Our target is an antibiotic biosynthesis monooxygenase from Acidisoma, with this sequence: MTKPIDILAVLPLRAGYENDIFAAAMRCALESRKEAGCLMYQPYRSQGDHPKLVFIERWHDESAIAFHENTPHFKAFIAFTEGKLANPPEILRLDEIA

And here is the antibody Fv we start from: VH: EVQLVESGGGLVQPGGSLRLSCVASGFTINDYDMNWVRQAPGKGLEWLSYIRGGSDRKYYADSVKGRFTISRDNAKNSMYLQMNSLRAEDTAVYYCVRRDVVELTGRDFHQFGSWGQGTLVTVSS VL: DIVMTQSPLSLPVTPGEPASISCRSSQSLKSRYGSFLDWYLQKPGQSPQLLIYLASKRYSGVPDRFSGSGSGTDFTLKISRVEAEDVGVYYCMQNLKPYTFGQGTRLEIK

The two are predicted to dock like this:
């Protein structure tokens, strides 16, 4: 059975970088949604005074994620975040509870 | 035993249409990514299209986009390729291919592990 | 599209001798789990059959004289001692973004 891969990525942000990071995340998302293996790719900002950038993603399979991580838009986003995160990202690979 | 049997090939004139069928047995077709791959006589393999298991999400190679349509009928455990606006370069053996799953260290990886025997399409005046 | 280039396109081999087939991709196929590169063999009159996946993993039932290596963009399939049943056309395929095959390498006994 072919199962999609669900990812929750949480990026805590250093103060002062929020708007720049959100803009970069949206640019990455627009390109990511064009990928054949991307089933869903949505950046969110958390509510409150200490916003986090959160990605909710769904991928066709492992090769879809591998392709995504090799794209210029993913690499550009990762490079853009350098020095701007308060803590390392938390990446959760999820199984749907049926 | 997994089996894929293609049918519907034949001789057709340029500009014509043809519908290929693939009947699956030994598995539920809706559970797997199903693909069409073709091979022109004396030439290499060319991937054409897939339909995702469990959904109607489809993808096409640029060479056939807009002319070919992949579909699935779960009640008949079958996949189809509707080919319109056929050209001489579409002459090929057409394979139905299931994207198999191999589990390695708790992760699933997918390969073209199950192939039908192919059906010949000849596009000629 | 990711272009896959094989060499040689024709490979005559004496039985019992080793054979080596090269495959190059126009883009990296690398991931943390290996490279998304498969090898297929199409024997005369048959459908293709999977030999190697993730660049180096032998598919079930494939003899250990077949081995794959390489990472990123450069890949090699080796047959340590060619047997008569190994005759056919070998294809590499990138399995990262639907989906492109190399041109094929015809292995034949000389």
């Amino acid at each position: 059975m072919t199962k999609p891969i669900d990812i929750l990525a949480v990026l805590p942000l250093r103060a002062g970088y929020e708007n720049d990071i959100f803009a970069a995340a949206m640019r990455c998302a627009l390109e990511s949604r064009k990928e054949a293996g991307c089933l869903m790719y949505q950046p969110y900002r958390s509510q409150g005074d200490h916003p986090k950038l959160v990605f909710i993603e769904r991928w066709h399979d492992e090769s879809a994620i591998a392709f995504h991580e090799n794209t210029p838009h993913f690499k550009a986003f990762i490079a853009f975040t350098e020095g701007k995160l308060a803590n390392p990202p938390e990446i959760l690979r999820l199984d749907e509870i049926a | 035993e997994v089996q894929l049997v293609e049918s519907g090939g034949g001789l057709v004139q340029p500009g014509g249409s043809l519908r290929l069928s693939c009947v699956a047995s030994g598995f539920t077709i809706n559970d797997y990514d199903m693909n069409w791959v073709r091979q022109a006589p004396g030439k290499g393999l060319e991937w054409l299209s897939y339909i995702r298991g469990g959904s109607d999400r489809k993808y096409y190679a640029d060479s056939v986009k807009g002319r070919f349509t992949i579909s699935r009928d779960n009640a008949k455990n079958s996949m189809y390729l509707q080919m319109n606006s056929l050209r001489a370069e579409d002459t090929a053996v057409y394979y139905c291919v299931r994207r198999d799953v191999v589990e390695l260290t708790g992760r699933d990886f997918h390969q073209f592990g199950s192939w039908g025997q192919g059906t010949l399409v000849t596009v000629s005046s | 599209d990711i272009v896959m280039t094989q060499s040689p396109l024709s490979l005559p081999v004496t039985p019992g001798e080793p054979a080596s087939i090269s495959c190059r991709s126009s883009q990296s196929l690398k991931s943390r789990y290996g490279s998304f590169l498969d090898w297929y063999l199409q024997k005369p009159g048959q459908s293709p059959q999977l030999l190697i996946y993730l660049a180096s993993k032998r598919y079930s039932g494939v003899p250990d004289r077949f081995s794959g290596s390489g990472s990123g963009t450069d890949f090699t399939l080796k047959i340590s001692r060619v047997e008569a049943e190994d005759v056919g056309v070998y294809y590499c395929m990138q399995n990262l973004k639907p989906y492109t095959f190399g041109q094929g390498t015809r292995l034949e006994i000389k």

Let's look at the site. It joins a helical face, with Glu62, Ser63, Ala66, Phe67 and Asn70, to loops carrying Met1 through Pro4, Ala36, Gly37, His60 and Asp61. Strands contribute Leu39 and Arg93.

Numbering is sequential along each chain. I label binder residues VH or VL, so unlabelled residues belong to the target. Every structure and outcome here is a model's prediction, untested at the bench. Each step modifies the best design so far, the current lead.

## Step 1: Arginine to lysine

We begin with VH R107K, and predicted affinity holds about level. VH Arg107, in CDR-H3, forms a salt bridge with Glu62 and lies against both it and Arg93. Lysine loses those contacts while leaving a positive charge near Arg93, so that particular bridge seems dispensable. We keep the starting design.

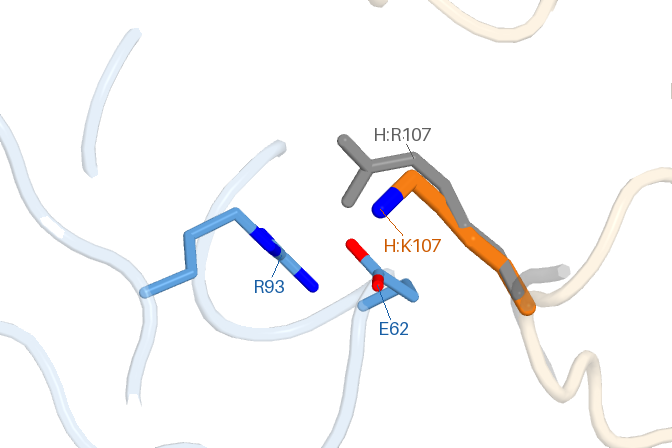
VH R107K beside Glu62 and Arg93, with the old side chain in gray, the new in orange and target residues in blue. Dashes in these pictures mark polar contacts in a single prediction; only those that persist from model to model count as bonds in the text.

## Step 2: Serine in CDR-H1

With VH D33S, predicted affinity falls sharply. VH Asp33 rests against His60 and hydrogen-bonds to it, despite the like charge of Asp61 nearby. Serine removes that possible repulsion, yet the model can no longer place the antibody reliably. Perhaps the His60 interaction is worth more than the repulsion costs.

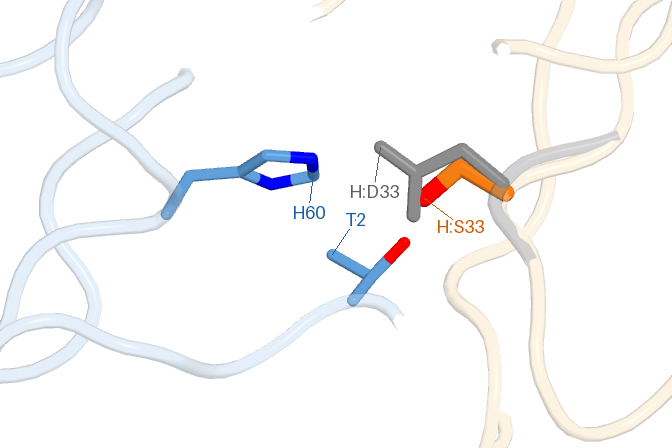
VH D33S laid onto the earlier pose, with Thr2 and His60.

## Step 3: Proline in CDR-L1

VL S28P leaves the design about as likely to bind, by the model. Serine and proline both merely graze Asn70, so there appears to be little at stake here. Serine stays.

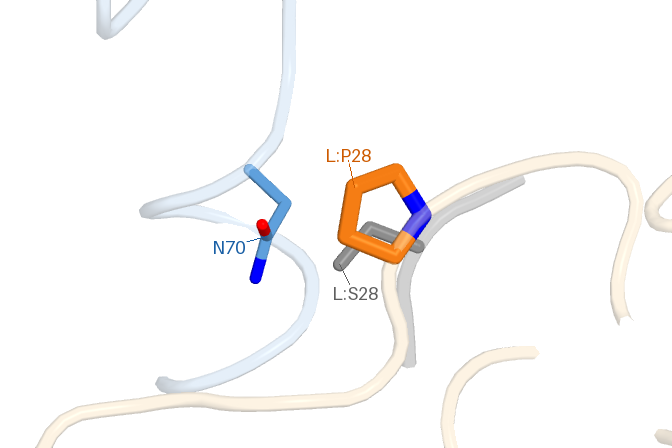
VL S28P next to Asn70.

## Step 4: CDR-H3 and CDR-L1 together

Now take VH V101F/F109L with VL Y33Q. Predicted affinity drops steeply. Beforehand, VH Phe109 leans on Glu62, while VH Val101 just reaches Met1 and VL Tyr33 skims Glu62 and Arg93. The variant gives no dependable structure, and we can't single out one mutation.

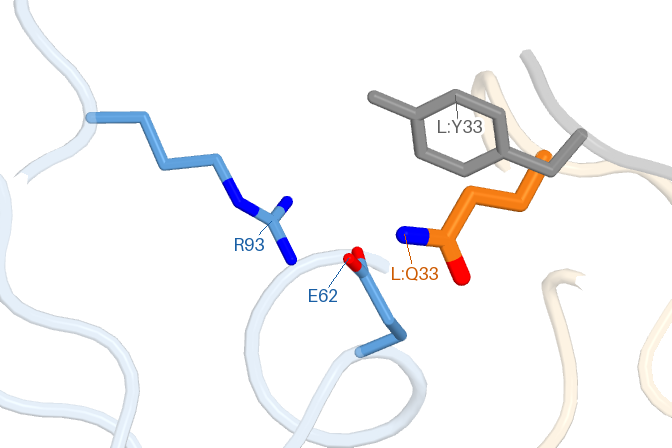
VL Y33Q superimposed on the earlier pose, with Glu62 and Arg93.

## Step 5: Three loops at once

VH D33L with VL S31F/L96H is far less likely to bind, by the model. The original residues contact His60 from VH Asp33, Ala66 from VL Ser31, and Ala66 and Phe67 from VL Leu96. The new pose is uncertain. Leucine cannot make aspartate's hydrogen bond, and histidine may suit a nonpolar patch poorly, but these effects are tangled together.

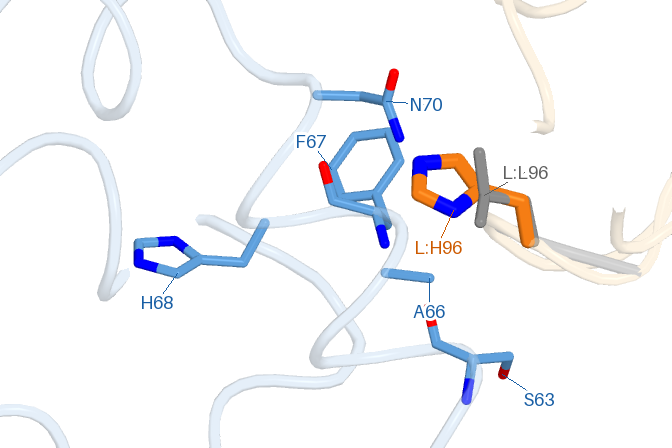
VL L96H laid onto the earlier pose, near Ser63, Ala66, Phe67 and Asn70.

## Step 6: A longer acid

Next comes VH D33E, and predicted affinity falls a long way, with no reliable pose. Glutamate keeps the charge and adds just one methylene. Taken with the serine result, this suggests that the His60 contact needs both a carboxylate and aspartate's reach.

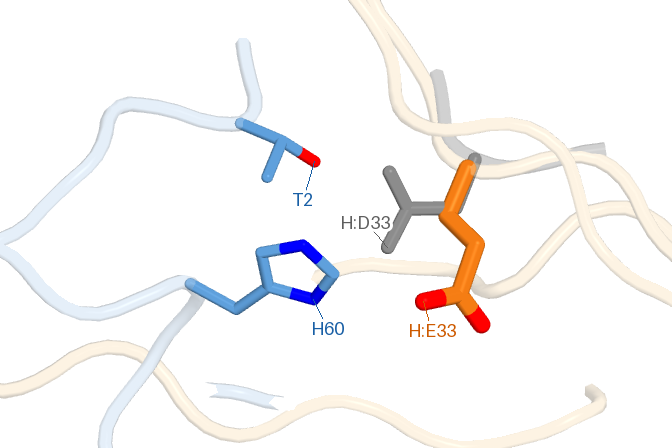
VH D33E with Thr2 and His60.

## Step 7: Tyrosine in CDR-H3

VH R107Y makes binding less likely, by the model. Tyrosine offers bulk where arginine meets Glu62 and Arg93, but no positive charge. The pose is too uncertain to say what the ring touches.

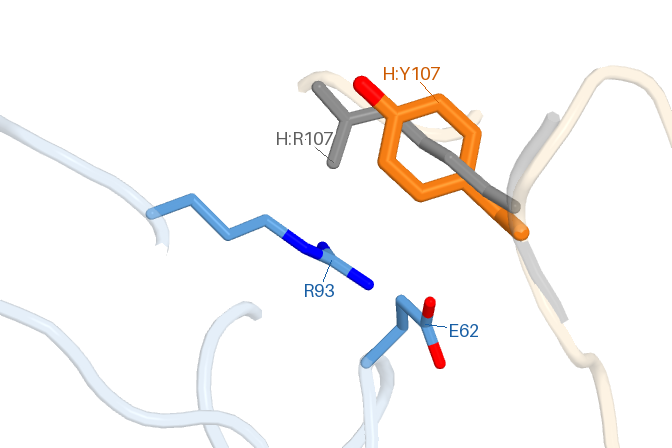
VH R107Y near Glu62 and Arg93.

## Step 8: Serine in CDR-H3

For VH R107S, the fall in predicted affinity is large, and again the pose is unresolved. Serine has neither arginine's reach toward Glu62 nor its charge. Line up lysine, tyrosine and serine, and you can infer that both length and positive charge help here.

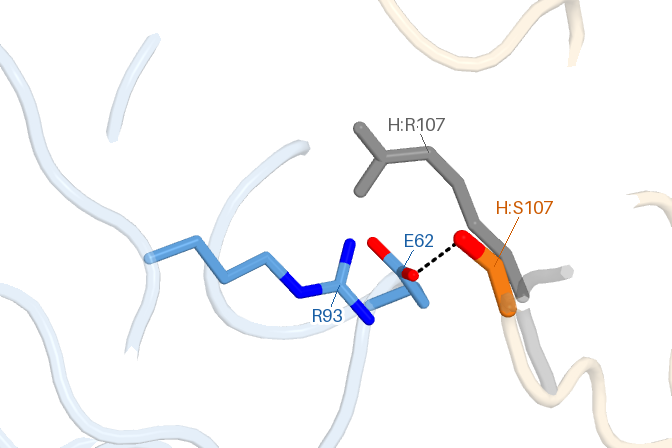
VH R107S alongside Glu62 and Arg93.

## Step 9: Mutations in both chains

With VH D31E/R52F and VL L96M, predicted affinity rises. VH Phe52 gives up arginine's hydrogen bonds to His60, but still lies against it and also meets Leu39. VH Glu31 loses a backbone hydrogen bond to Thr2, and VL Met96 keeps leucine's contacts with Ala66 and Phe67. An aromatic ring plausibly suits the surface between Leu39 and His60, though this step doesn't isolate it. All three mutations enter the current lead.

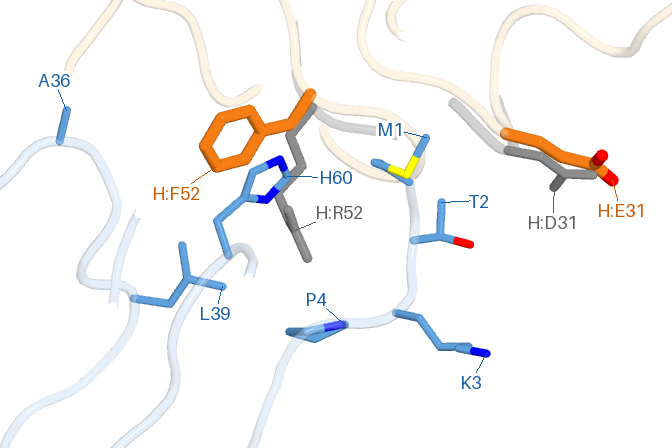
VH D31E/R52F with Met1 through Pro4, Ala36, Leu39 and His60.

## Step 10: CDR-H2 and CDR-H3 together

VH F52V/G53S/F109I lowers predicted affinity. VH Val52 retains His60 but loses Leu39, VH Ser53 brushes Thr2 where glycine has no steady partner, and VH Ile109 still contacts Glu62. The smaller side chain at VH 52 may contribute, but it shares this step with two other mutations.

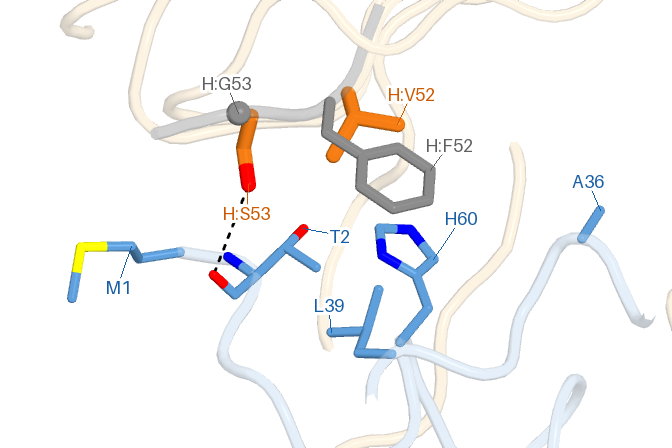
VH F52V/G53S with Met1, Thr2, Ala36, Leu39 and His60.

## Step 11: Lysine to leucine

VL K97L is more likely to bind, by the model. In CDR-L3, lysine lies against Phe67, whereas leucine settles on Ala36. Elsewhere, VH Tyr50 gains a hydrogen bond to His60 and VL Ser28 one to Asn70, while VH Arg99 loses its salt bridge to Asp61. A nonpolar side chain may be a good match for alanine's methyl group, although the wider rearrangement could matter too. This becomes the current lead.

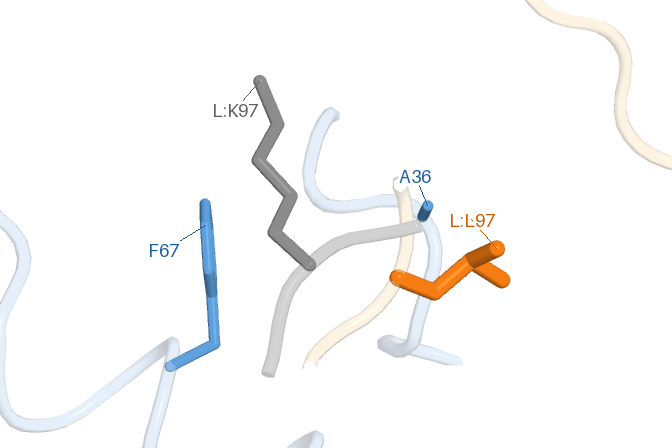
VL K97L with Ala36 and Phe67.

## Step 12: Rearranging VH charges

Under VH E31D/R107G/H110K, predicted affinity falls. VH His110 already contacts Thr2 and Asp61; lysine there adds a salt bridge to Asp61 and hydrogen bonds to Thr2 and His60. VH Asp31 touches Met1 without glutamate's backbone hydrogen bond, and VH Gly107 loses hold of Glu62 and Arg93. That last loss fits the earlier results at VH 107. Notice that attractive new contacts don't guarantee a better design.

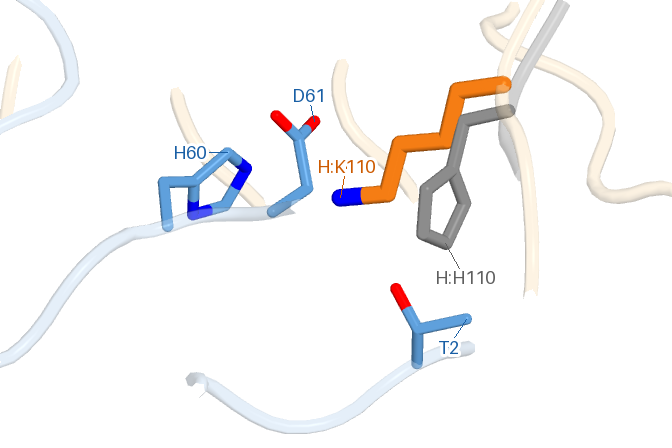
VH H110K among Thr2, His60 and Asp61.

## Step 13: A shorter acid

VH E31D alone leaves predicted affinity essentially unchanged. Either residue bonds to Met1 backbone to backbone, which probably makes side-chain length unimportant. That points to the other mutations as the causes in steps 9 and 12. The current lead keeps glutamate.

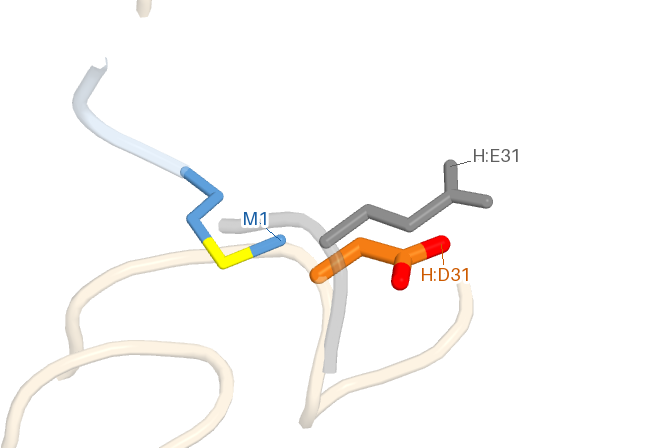
VH E31D beside Met1.

## Step 14: Tyrosine to glutamine

With VH Y59Q, predicted affinity rises sharply. Glutamine preserves tyrosine's hydrogen bond to the Ala36 backbone without pressing a ring against that residue. Meanwhile, VH Phe52 gains contact with Thr2, and VH Glu31 moves its backbone bond from Met1 to Thr2. The slimmer side chain may let VH settle against the target's N-terminus, though some contacts are lost and the size of the gain isn't fully explained. We carry it forward.

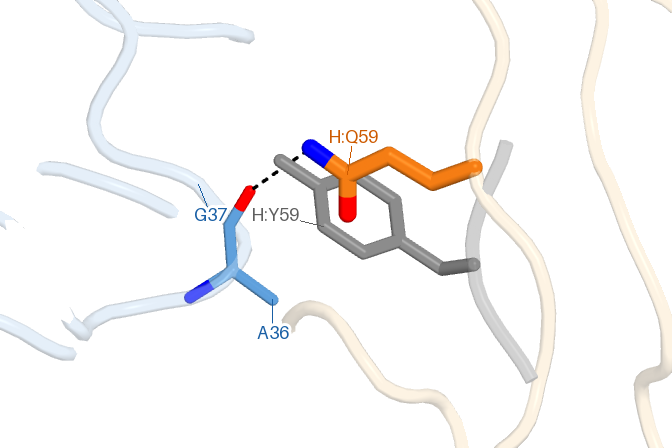
VH Y59Q next to Ala36 and Gly37.

## Step 15: Phenylalanine to glutamine

By the model, VH F52Q is less likely to bind. In the current lead, VH Phe52 spans Thr2, Lys3, Pro4 and His60, while glutamine only skims Pro4, Leu39 and His60. This single mutation supports the idea that a broad nonpolar ring fits here.

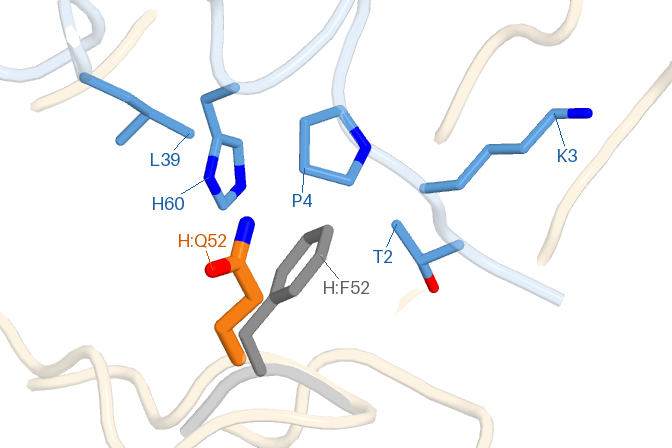
VH F52Q with Thr2, Lys3, Pro4, Leu39 and His60.

## Step 16: Glycine in CDR-L3

VL L97G brings predicted affinity down. Leucine by now sits against Ala36 and His60, whereas glycine scarcely reaches Phe67. The pose shifts, and VH Phe52 loses Thr2 and Lys3, so the leucine may help position both chains.

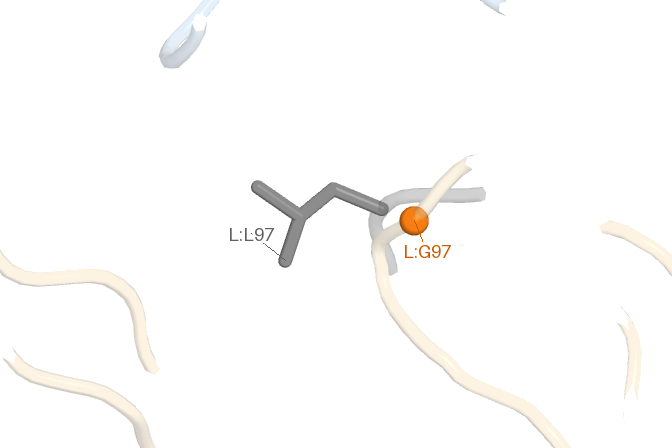
VL L97G, with the old binder laid onto the new pose.

## Step 17: Glycines and prolines

Combine VH G53I/G54P with VL P98L, and binding is far less likely, by the model. The original residues touch the target only lightly. VH Ile53 remains marginal, VH Pro54 meets Pro4 and VL Leu98 meets Ala36, but hydrogen bonds vanish from VH Arg57 to His60 and from VH Gln59 to Ala36. Exchanging glycines and prolines changes which backbone shapes are available, so altered loop geometry is one possible cause.

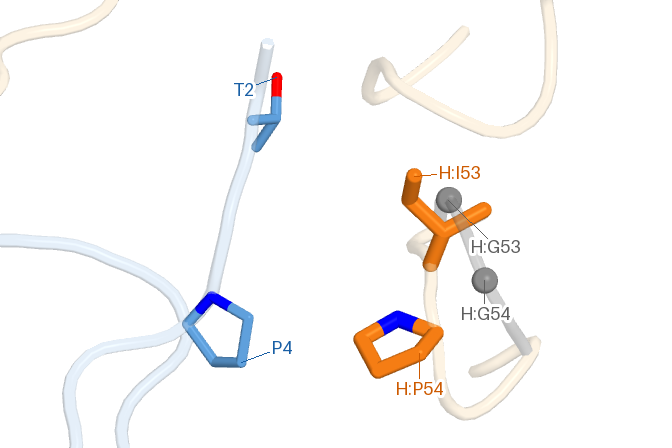
VH G53I/G54P near Thr2 and Pro4, with the old binder laid onto the new pose.

## Step 18: Asparagine to leucine

With VL N95L, predicted affinity falls. Both residues hydrogen-bond to Ser63 through their backbone, so the direct contact doesn't explain it. Elsewhere, VL Ser28 loses its bond to Asn70 while VL Tyr99 gains one to His60, leaving the cause unclear.

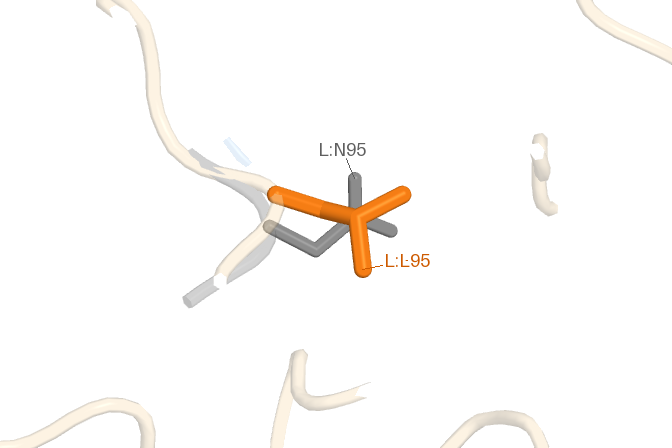
A close-up of VL N95L.

## What this target wants

The best design is the one from step 14, carrying VH D31E/R52F/Y59Q and VL L96M/K97L. It has a confidently modelled interface and is predicted to be far more likely to bind than our starting point.

Here is its sequence: VH: EVQLVESGGGLVQPGGSLRLSCVASGFTINEYDMNWVRQAPGKGLEWLSYIFGGSDRKQYADSVKGRFTISRDNAKNSMYLQMNSLRAEDTAVYYCVRRDVVELTGRDFHQFGSWGQGTLVTVSS VL: DIVMTQSPLSLPVTPGEPASISCRSSQSLKSRYGSFLDWYLQKPGQSPQLLIYLASKRYSGVPDRFSGSGSGTDFTLKISRVEAEDVGVYYCMQNMLPYTFGQGTRLEIK

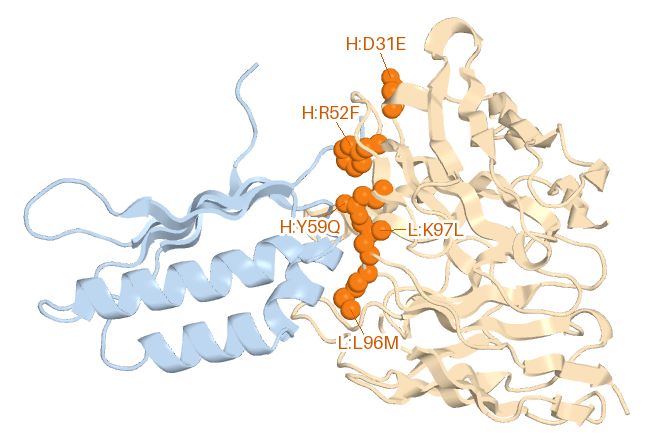
The final complex, with the target in pale blue, the binder in pale orange and side chains that differ from the start as orange spheres.

So what should you take away? Around His60 and the target's N-terminus, the predictions favor a short acid at VH 33 and an aromatic ring at VH 52, supported by VH Tyr50 and VH Arg57. At Ala36, they favor a slim hydrogen-bonding glutamine at VH 59 and a nonpolar leucine at VL 97.

Near Glu62, they prefer a long, positive side chain at VH 107, while VH Arg99 pairs with Asp61. VL Phe36 and VL Met96 cover the helix around Ala66, though neither is tested alone.

The predictions argue against swapping VH Asp33 even for another acid, stripping the charge from VH 107, giving up nonpolar bulk at VH 52 or VL 97, putting leucine at VL 95, or replacing the glycines at VH 53 and 54 together with VL Pro98.